A tryptophan, the only one the target brought to this site, sat in a helix near several strands and loops. The target was an SseB protein N-terminal domain-containing protein from Comamonadaceae, and its partner was an 81-residue minibinder. Every structure and binding effect described here was predicted by computation, not measured.

Target sequence: MRQPFEPLNDLERALVAALQSQIPVATFVQTLLSATVYVLTDRDSQAGGVWDHGATPMVLADAKKTPFLALFTAPERADAWSKRQTTFGFGRSTDLARLLKGMAPEQGIVINPGLPAGFEMQPATVAQLRAQVG

Starting binder: QSALELLEEIAEEGRPATLEEAKEIFEEMEESQDGDWEMSDKNIEKAAREFIERARGKSLEEMKEIAEELVEKKEDAALEQ

Predicted starting complex, target first:
């Protein structure tokens, strides 16, 4: 059976391996904690980080209105969202650890929303990860 | 009141949209889209504020284009005729 998702980097190879049960999900999450991820925001960040100068990241909601910060494993994975809307049209790579420290409380994380190789973390899980990077 | 009716009213009166009107337009547009994910309330407000600035003094058709550009998902076959 053929995979519909061709990985572009080591993070994506780990994601696919975890989705196929070839490595533990916990191993993938540890890879995430040291990974660079791609995020969409409403303004071009200067030489500083994503959180500088009031940039607002794209945050999605599920059917329960729970907020999830949208992250992407590669810039190409954000293409559909960048075409869908122009409000959050600026892309930037950044360390997940830095994003965790700056995130609003009680937000989840959704990786690759709308794609076959995606991953969701509930707010409680994100809070646990944030405590680890402290 | 539908998003189209609000846009028609704003254009006919030749006035700027209020923040509440812009949010209502985008909330309805998000509800009509196919998919598991929608913009959060805070992101809707950001889009609404941008709409107000860009739509100032625009025609109805221009306002529709701006609103669709800011929020609406476009798919070749999935949205409408």
């Amino acid at each position: 059976m053929r995979q519909p998702f061709e990985p572009l980097n080591d993070l994506e190879r780990a994601l696919v391996a975890a989705l196929q049960s070839q490595i533990p999900v916990a191993t993938f999450v540890q890879t995430l904690l040291s990974a660079t991820v791609y995020v969409l925001t409403d303004r071009d960040s200067q030489a500083g980080g994503v959180w500088d100068h009031g940039a607002t990241p794209m945050v999605l909601a599920d059917a329960k209105k729970t907020p999830f910060l949208a992250l992407f494993t590669a810039p190409e994975r954000a293409d559909a969202w960048s075409k869908r809307q122009t409000t959050f049209g600026f892309g930037r790579s950044t360390d997940l650890a830095r994003l965790l420290k700056g995130m609003a409380p009680e937000q989840g994380i959704v990786i690759n929303p709308g794609l076959p190789a995606g991953f969701e973390m509930q707010p409680a899980t994100v809070a646990q990860l944030r405590a680890q990077v402290g | 009141q539908s998003a189209l009716e609000l846009l028609e009213e704003i254009a006919e009166e030749g006035r700027p949209a209020t923040l509440e009107e812009a949010k209502e337009i985008f909330e309805e547009m998000e509800e009509s889209q196919d998919g598991d994910w929608e913009m959060s309330d805070k992101n809707i407000e950001k889009a609404a504020r941008e709409f107000i600035e860009r739509a100032r003094g625009k025609s109805l058709e221009e306002m529709k284009e701006i609103a669709e550009e800011l929020v609406e998902k476009k798919e070749d076959a999935a949205l409408e005729q």

A binder loop ran along a target strand, with E38 and S40 forming backbone hydrogen bonds to target A61 and V59. Binder W37 lay against a largely hydrophobic patch that included target L60, F68, V110 and that tryptophan, W81. Helices 3 and 4 of the binder met target loops. Each step substituted binder residues in the parent sequence, meaning the best design so far, and was compared with it.

Step 1, A47F/L70A, reduced predicted binding. A47 in helix 3 had grazed target T87, and the backbone of L70 in helix 4 had hydrogen-bonded to it. The variant could not be placed reliably, so neither the added bulk nor the shortened side chain could be singled out.

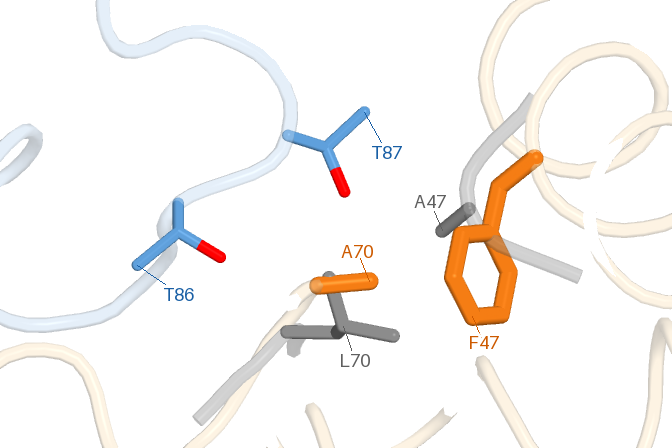
L70A and A47F near target T86 and T87, with old side chains gray, new ones orange and target residues blue. Throughout, dashed lines are the polar contacts of just the one model drawn; the discussion ignores those that don't recur across predictions.

With K46R in step 2, the design was expected to be a stronger binder, and it became the parent sequence. Like lysine, this helix 3 arginine formed a salt bridge with target D42 and rested on F88, close to the positive R43. Its flat guanidinium group may have suited that surface better, although the contacts were alike.

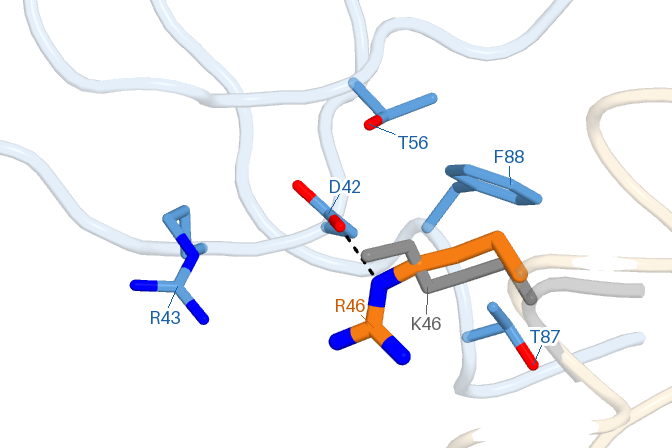
K46R among target D42, R43, T56, T87 and F88.

Step 3 tried E38M/A47G, and predicted binding was reduced. Methionine kept the backbone bond to target A61 but gave up the salt bridge to K65, while glycine lost most of alanine's contact with target T87. Either loss could have mattered, as could glycine's tendency to destabilize helices.

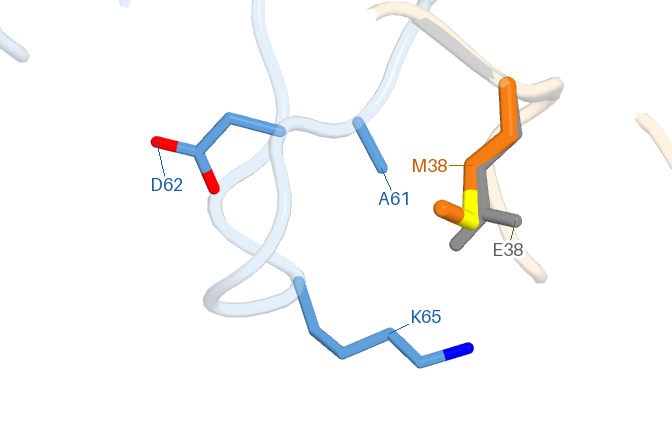
E38M beside target A61, D62 and K65.

D36K/E50L, in step 4, improved predicted binding and was carried forward. In the loop, K36 formed a salt bridge with target E120 that aspartate could not offer. In helix 3, L50 settled against target T87, where glutamate had made no lasting contact. Both were plausible gains, but they were not tested apart.

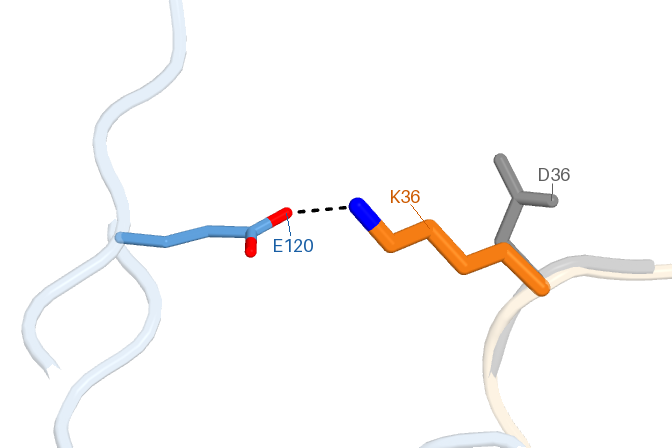
D36K with target E120.

After E69D in step 5, predicted binding was essentially unchanged, and E69 stayed. The shorter acid in helix 4 kept the backbone bonds to target T86 and added a hydrogen bond and packing there, without evident benefit.

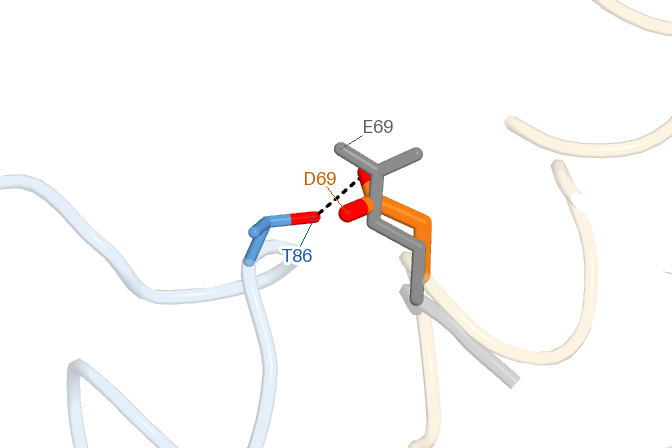
E69D beside target T86.

Step 6, E72G, gave what was expected to be a stronger binder, and the glycine was kept. This loop position only brushed target R84 and Q85 before and after. Elsewhere, binder L70 gained a bond between its backbone and that of target T87, while binder W37 lost touch with target W81. Glycine's flexibility may have let the adjoining helix settle differently.

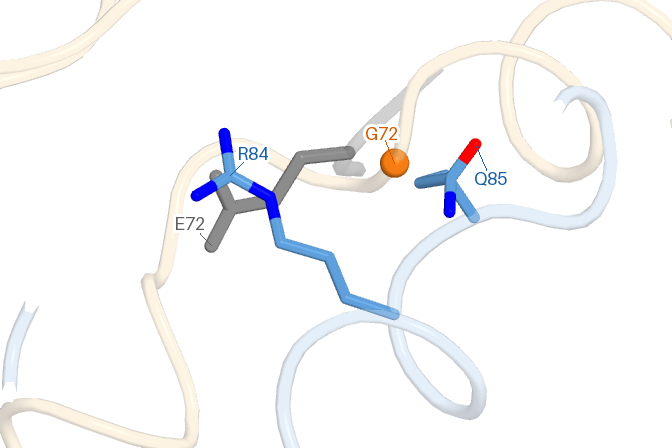
E72G near target R84 and Q85.

Step 7 combined W37Y/N43E/R46E, and predicted binding was greatly reduced. W37 had covered the hydrophobic patch, N43 in helix 3 had hydrogen-bonded to the backbone of target P57 and V59, and R46 had paired with target D42. No dependable complex emerged, but glutamate lacks asparagine's donor group and, at position 46, would probably repel D42.

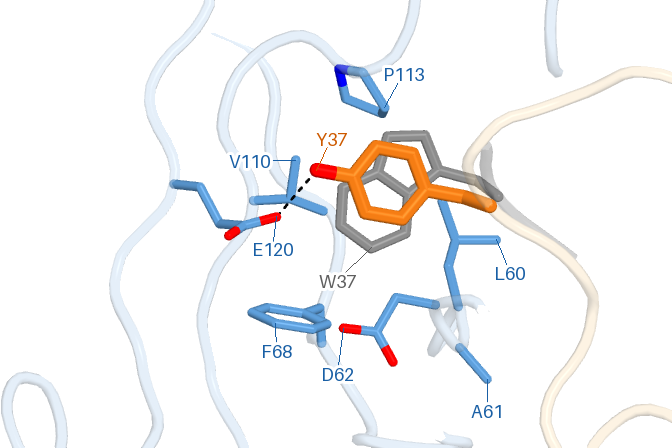
W37Y with target L60, A61, D62, F68, V110, P113 and E120.

E75D, in step 8, left predicted binding about the same and was not adopted. Neither acid made lasting contact with the target from this loop position.

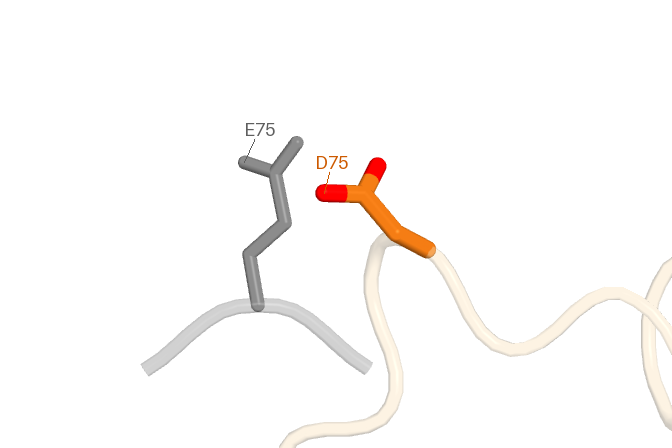
E75D, with the old binder overlaid on the new pose and no target residue near enough to draw.

With K36I/E38W/D76N in step 9, the design was expected to be a much weaker binder. These loop substitutions removed the charges that had paired with target E120 and K65, whereas D76 had had no regular partner. Lost salt bridges were a plausible cause, though the variant's placement was too uncertain to confirm it.

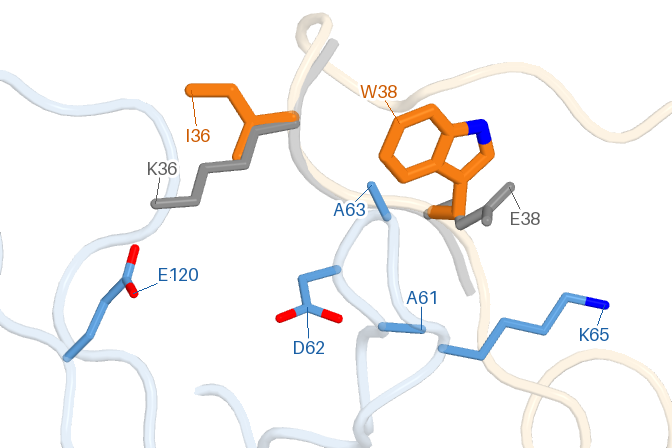
E38W and K36I near target A61, D62, A63, K65 and E120.

Step 10 made the single substitution L70F, which reduced predicted binding. Phenylalanine retained a hydrogen bond from its backbone to target T87 but lost the packing and the bond between the two backbones. Binder L50 also came away from T87, and binder M39 from target Q85, suggesting that the ring fitted poorly and disturbed its surroundings.

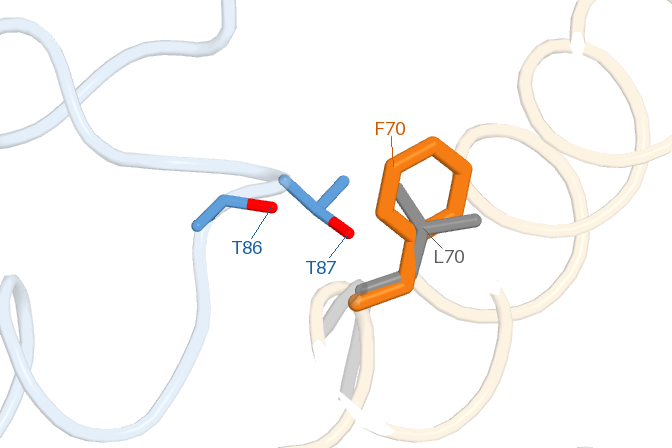
L70F beside target T86 and T87.

E38D/N43M/A47L followed in step 11, and predicted binding was sharply reduced, with no trustworthy model of the complex. Aspartate shortened the side chain that had reached target K65, methionine could not reproduce asparagine's bonds to the target backbone, and leucine may have crowded target T87. Their shares could not be separated.

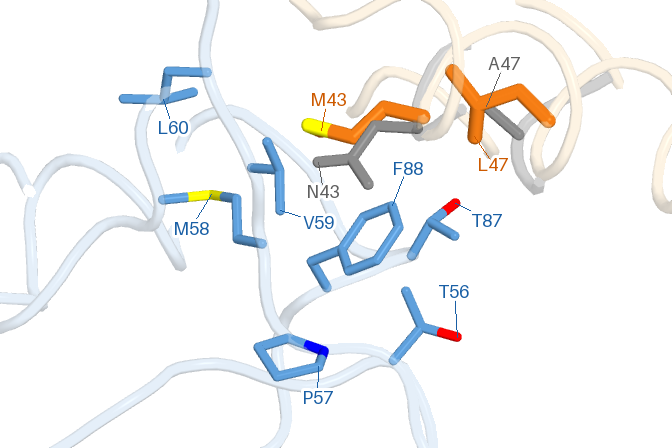
N43M and A47L with target T56, P57, M58, V59, L60, T87 and F88.

In step 12, E30Q/D41E/K42E improved predicted binding, and all three entered the parent sequence. Position 30 in helix 2 and position 41 in helix 3 had no persistent target contact before or after, and E42 merely grazed target T56. Binder W37 regained contact with target W81, but the substituted residues' own contacts did not explain the gain.

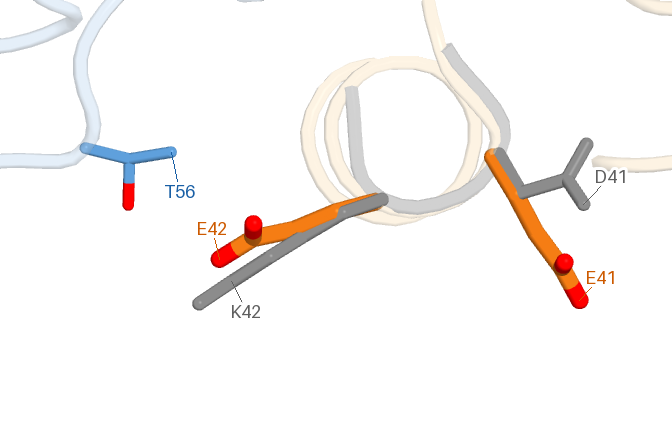
K42E and D41E near target T56.

Step 13, W37F/L50E/E69L, was expected to yield a weaker binder. Phenylalanine covered most of tryptophan's patch but missed target W81, and E50 lost leucine's contact with target T87. L69 preserved the backbone bonds to target T86, making the other two substitutions the likelier causes.

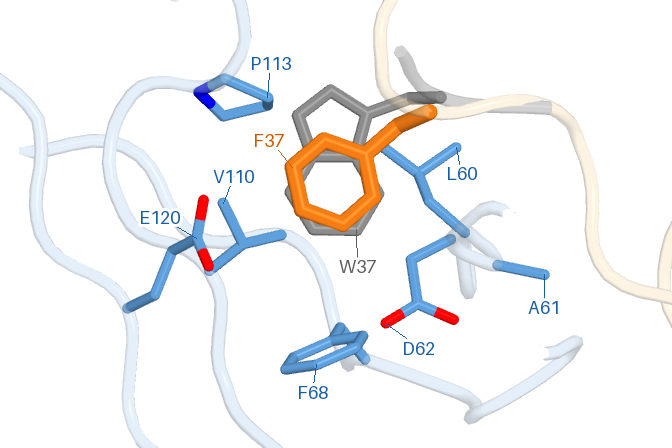
W37F with target L60, A61, D62, F68, V110, P113 and E120.

N43W alone, in step 14, greatly reduced predicted binding. Tryptophan spread across target M58, L60, W81, Q85, T87 and F88 and hydrogen-bonded to T87, but asparagine's bonds to target P57 and V59 vanished. Binder S40 lost its backbone pairing with V59, and binder M39 left target Q85 and F88. The large ring apparently gained its contacts at the loop's expense.

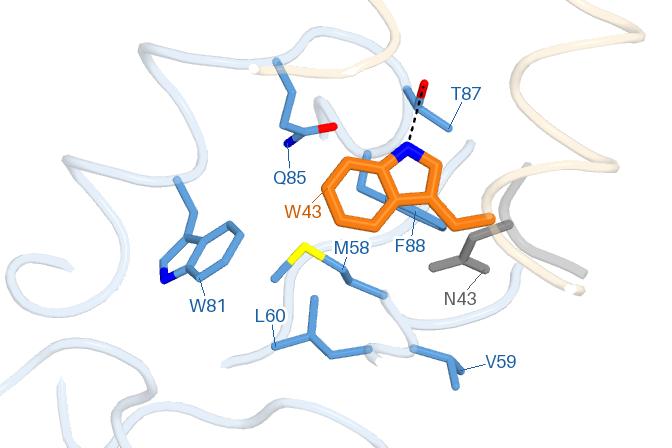
N43W among target M58, V59, L60, W81, Q85, T87 and F88.

For K36E/W37E/E38K in step 15, predicted binding was severely reduced. The reversals at 36 and 38 would set like charges against target E120 and K65, and E37 would bring a charge onto the hydrophobic patch. These remained inferences, since no reliable bound arrangement was found.

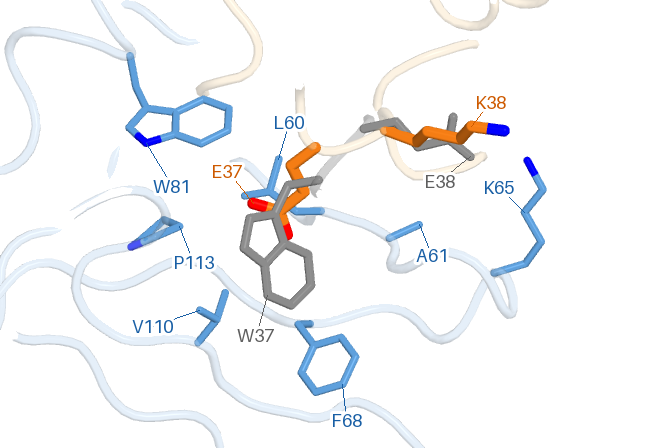
W37E and E38K overlaid on the earlier design's pose, with target L60, A61, K65, F68, W81, V110 and P113.

Step 16 introduced W37F/A67L, giving a design expected to be a far weaker binder. Phenylalanine again fell short of target W81, and binder M39 lost target Q85. Position 67 in helix 4 had no lasting target contact as either residue. Leucine might have strained the binder's own fold, but its effect was not isolated.

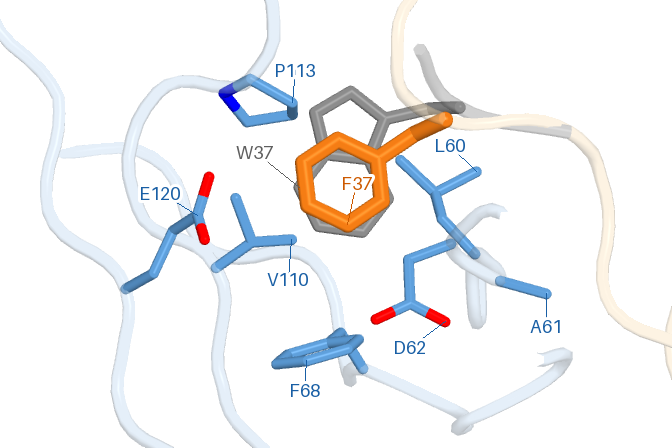
W37F beside target L60, A61, D62, F68, V110, P113 and E120.

K36R/N43W/R46N, in step 17, reduced predicted binding by a wide margin. R36 kept the salt bridge to target E120, whereas N46 traded its predecessor's salt bridge for hydrogen bonds to target D42 and T56. W43 again lacked the bonds to the target backbone, and binder M39 again left target Q85 and F88. Step 14 suggested that N43W could account for much of the loss.

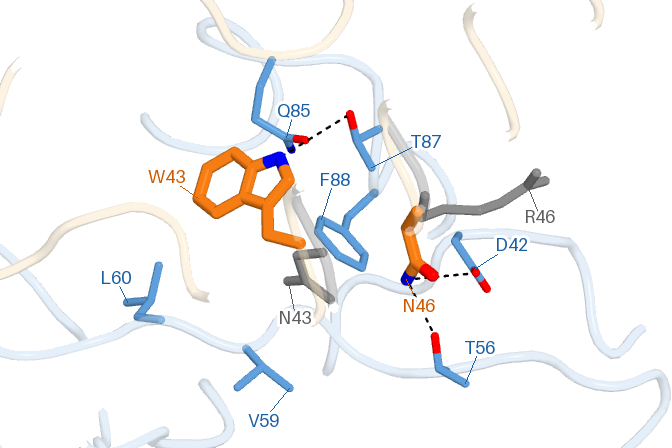
N43W and R46N with target D42, T56, V59, L60, Q85, T87 and F88.

The best design overall was the parent sequence from step 12. It carried E30Q/D36K/D41E/K42E/K46R/E50L/E72G, had a confidently modelled interface, and was expected to be a much stronger binder than the starting design.

Final binder: QSALELLEEIAEEGRPATLEEAKEIFEEMQESQDGKWEMSEENIERAARLFIERARGKSLEEMKEIAEELVGKKEDAALEQ

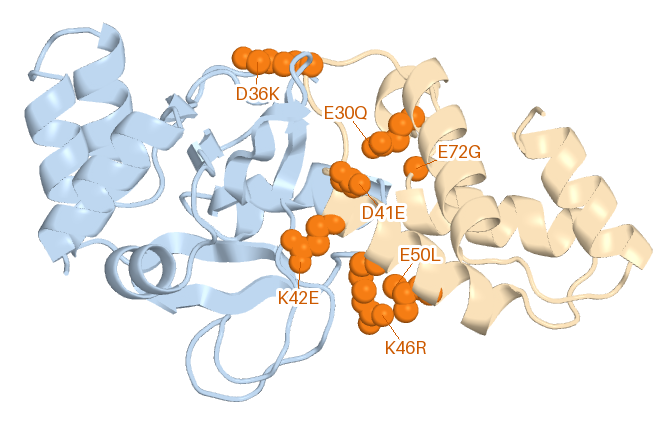
The whole final complex, with the target pale blue, the binder pale orange and side chains that differ from the start as orange spheres.

Against this target, the predictions favored a binder loop whose backbone paired with target V59 and A61, with W37 on the hydrophobic patch and M39 against target Q85 and F88. Beside it they favored a compact hydrogen-bonding side chain, N43, and complementary charges: K36 for target E120, E38 for target K65 and R46 for target D42. Around target T87 the preferred set was aliphatic, namely A47, L50 and L70, with a flexible G72 nearby, while position 69 held target T86 through its backbone.

The predictions most directly disfavored tryptophan at 43 and phenylalanine at 70. Replacing W37, changing the size of A47 and removing or reversing the paired charges also looked worth avoiding, although that evidence came only from combined substitutions.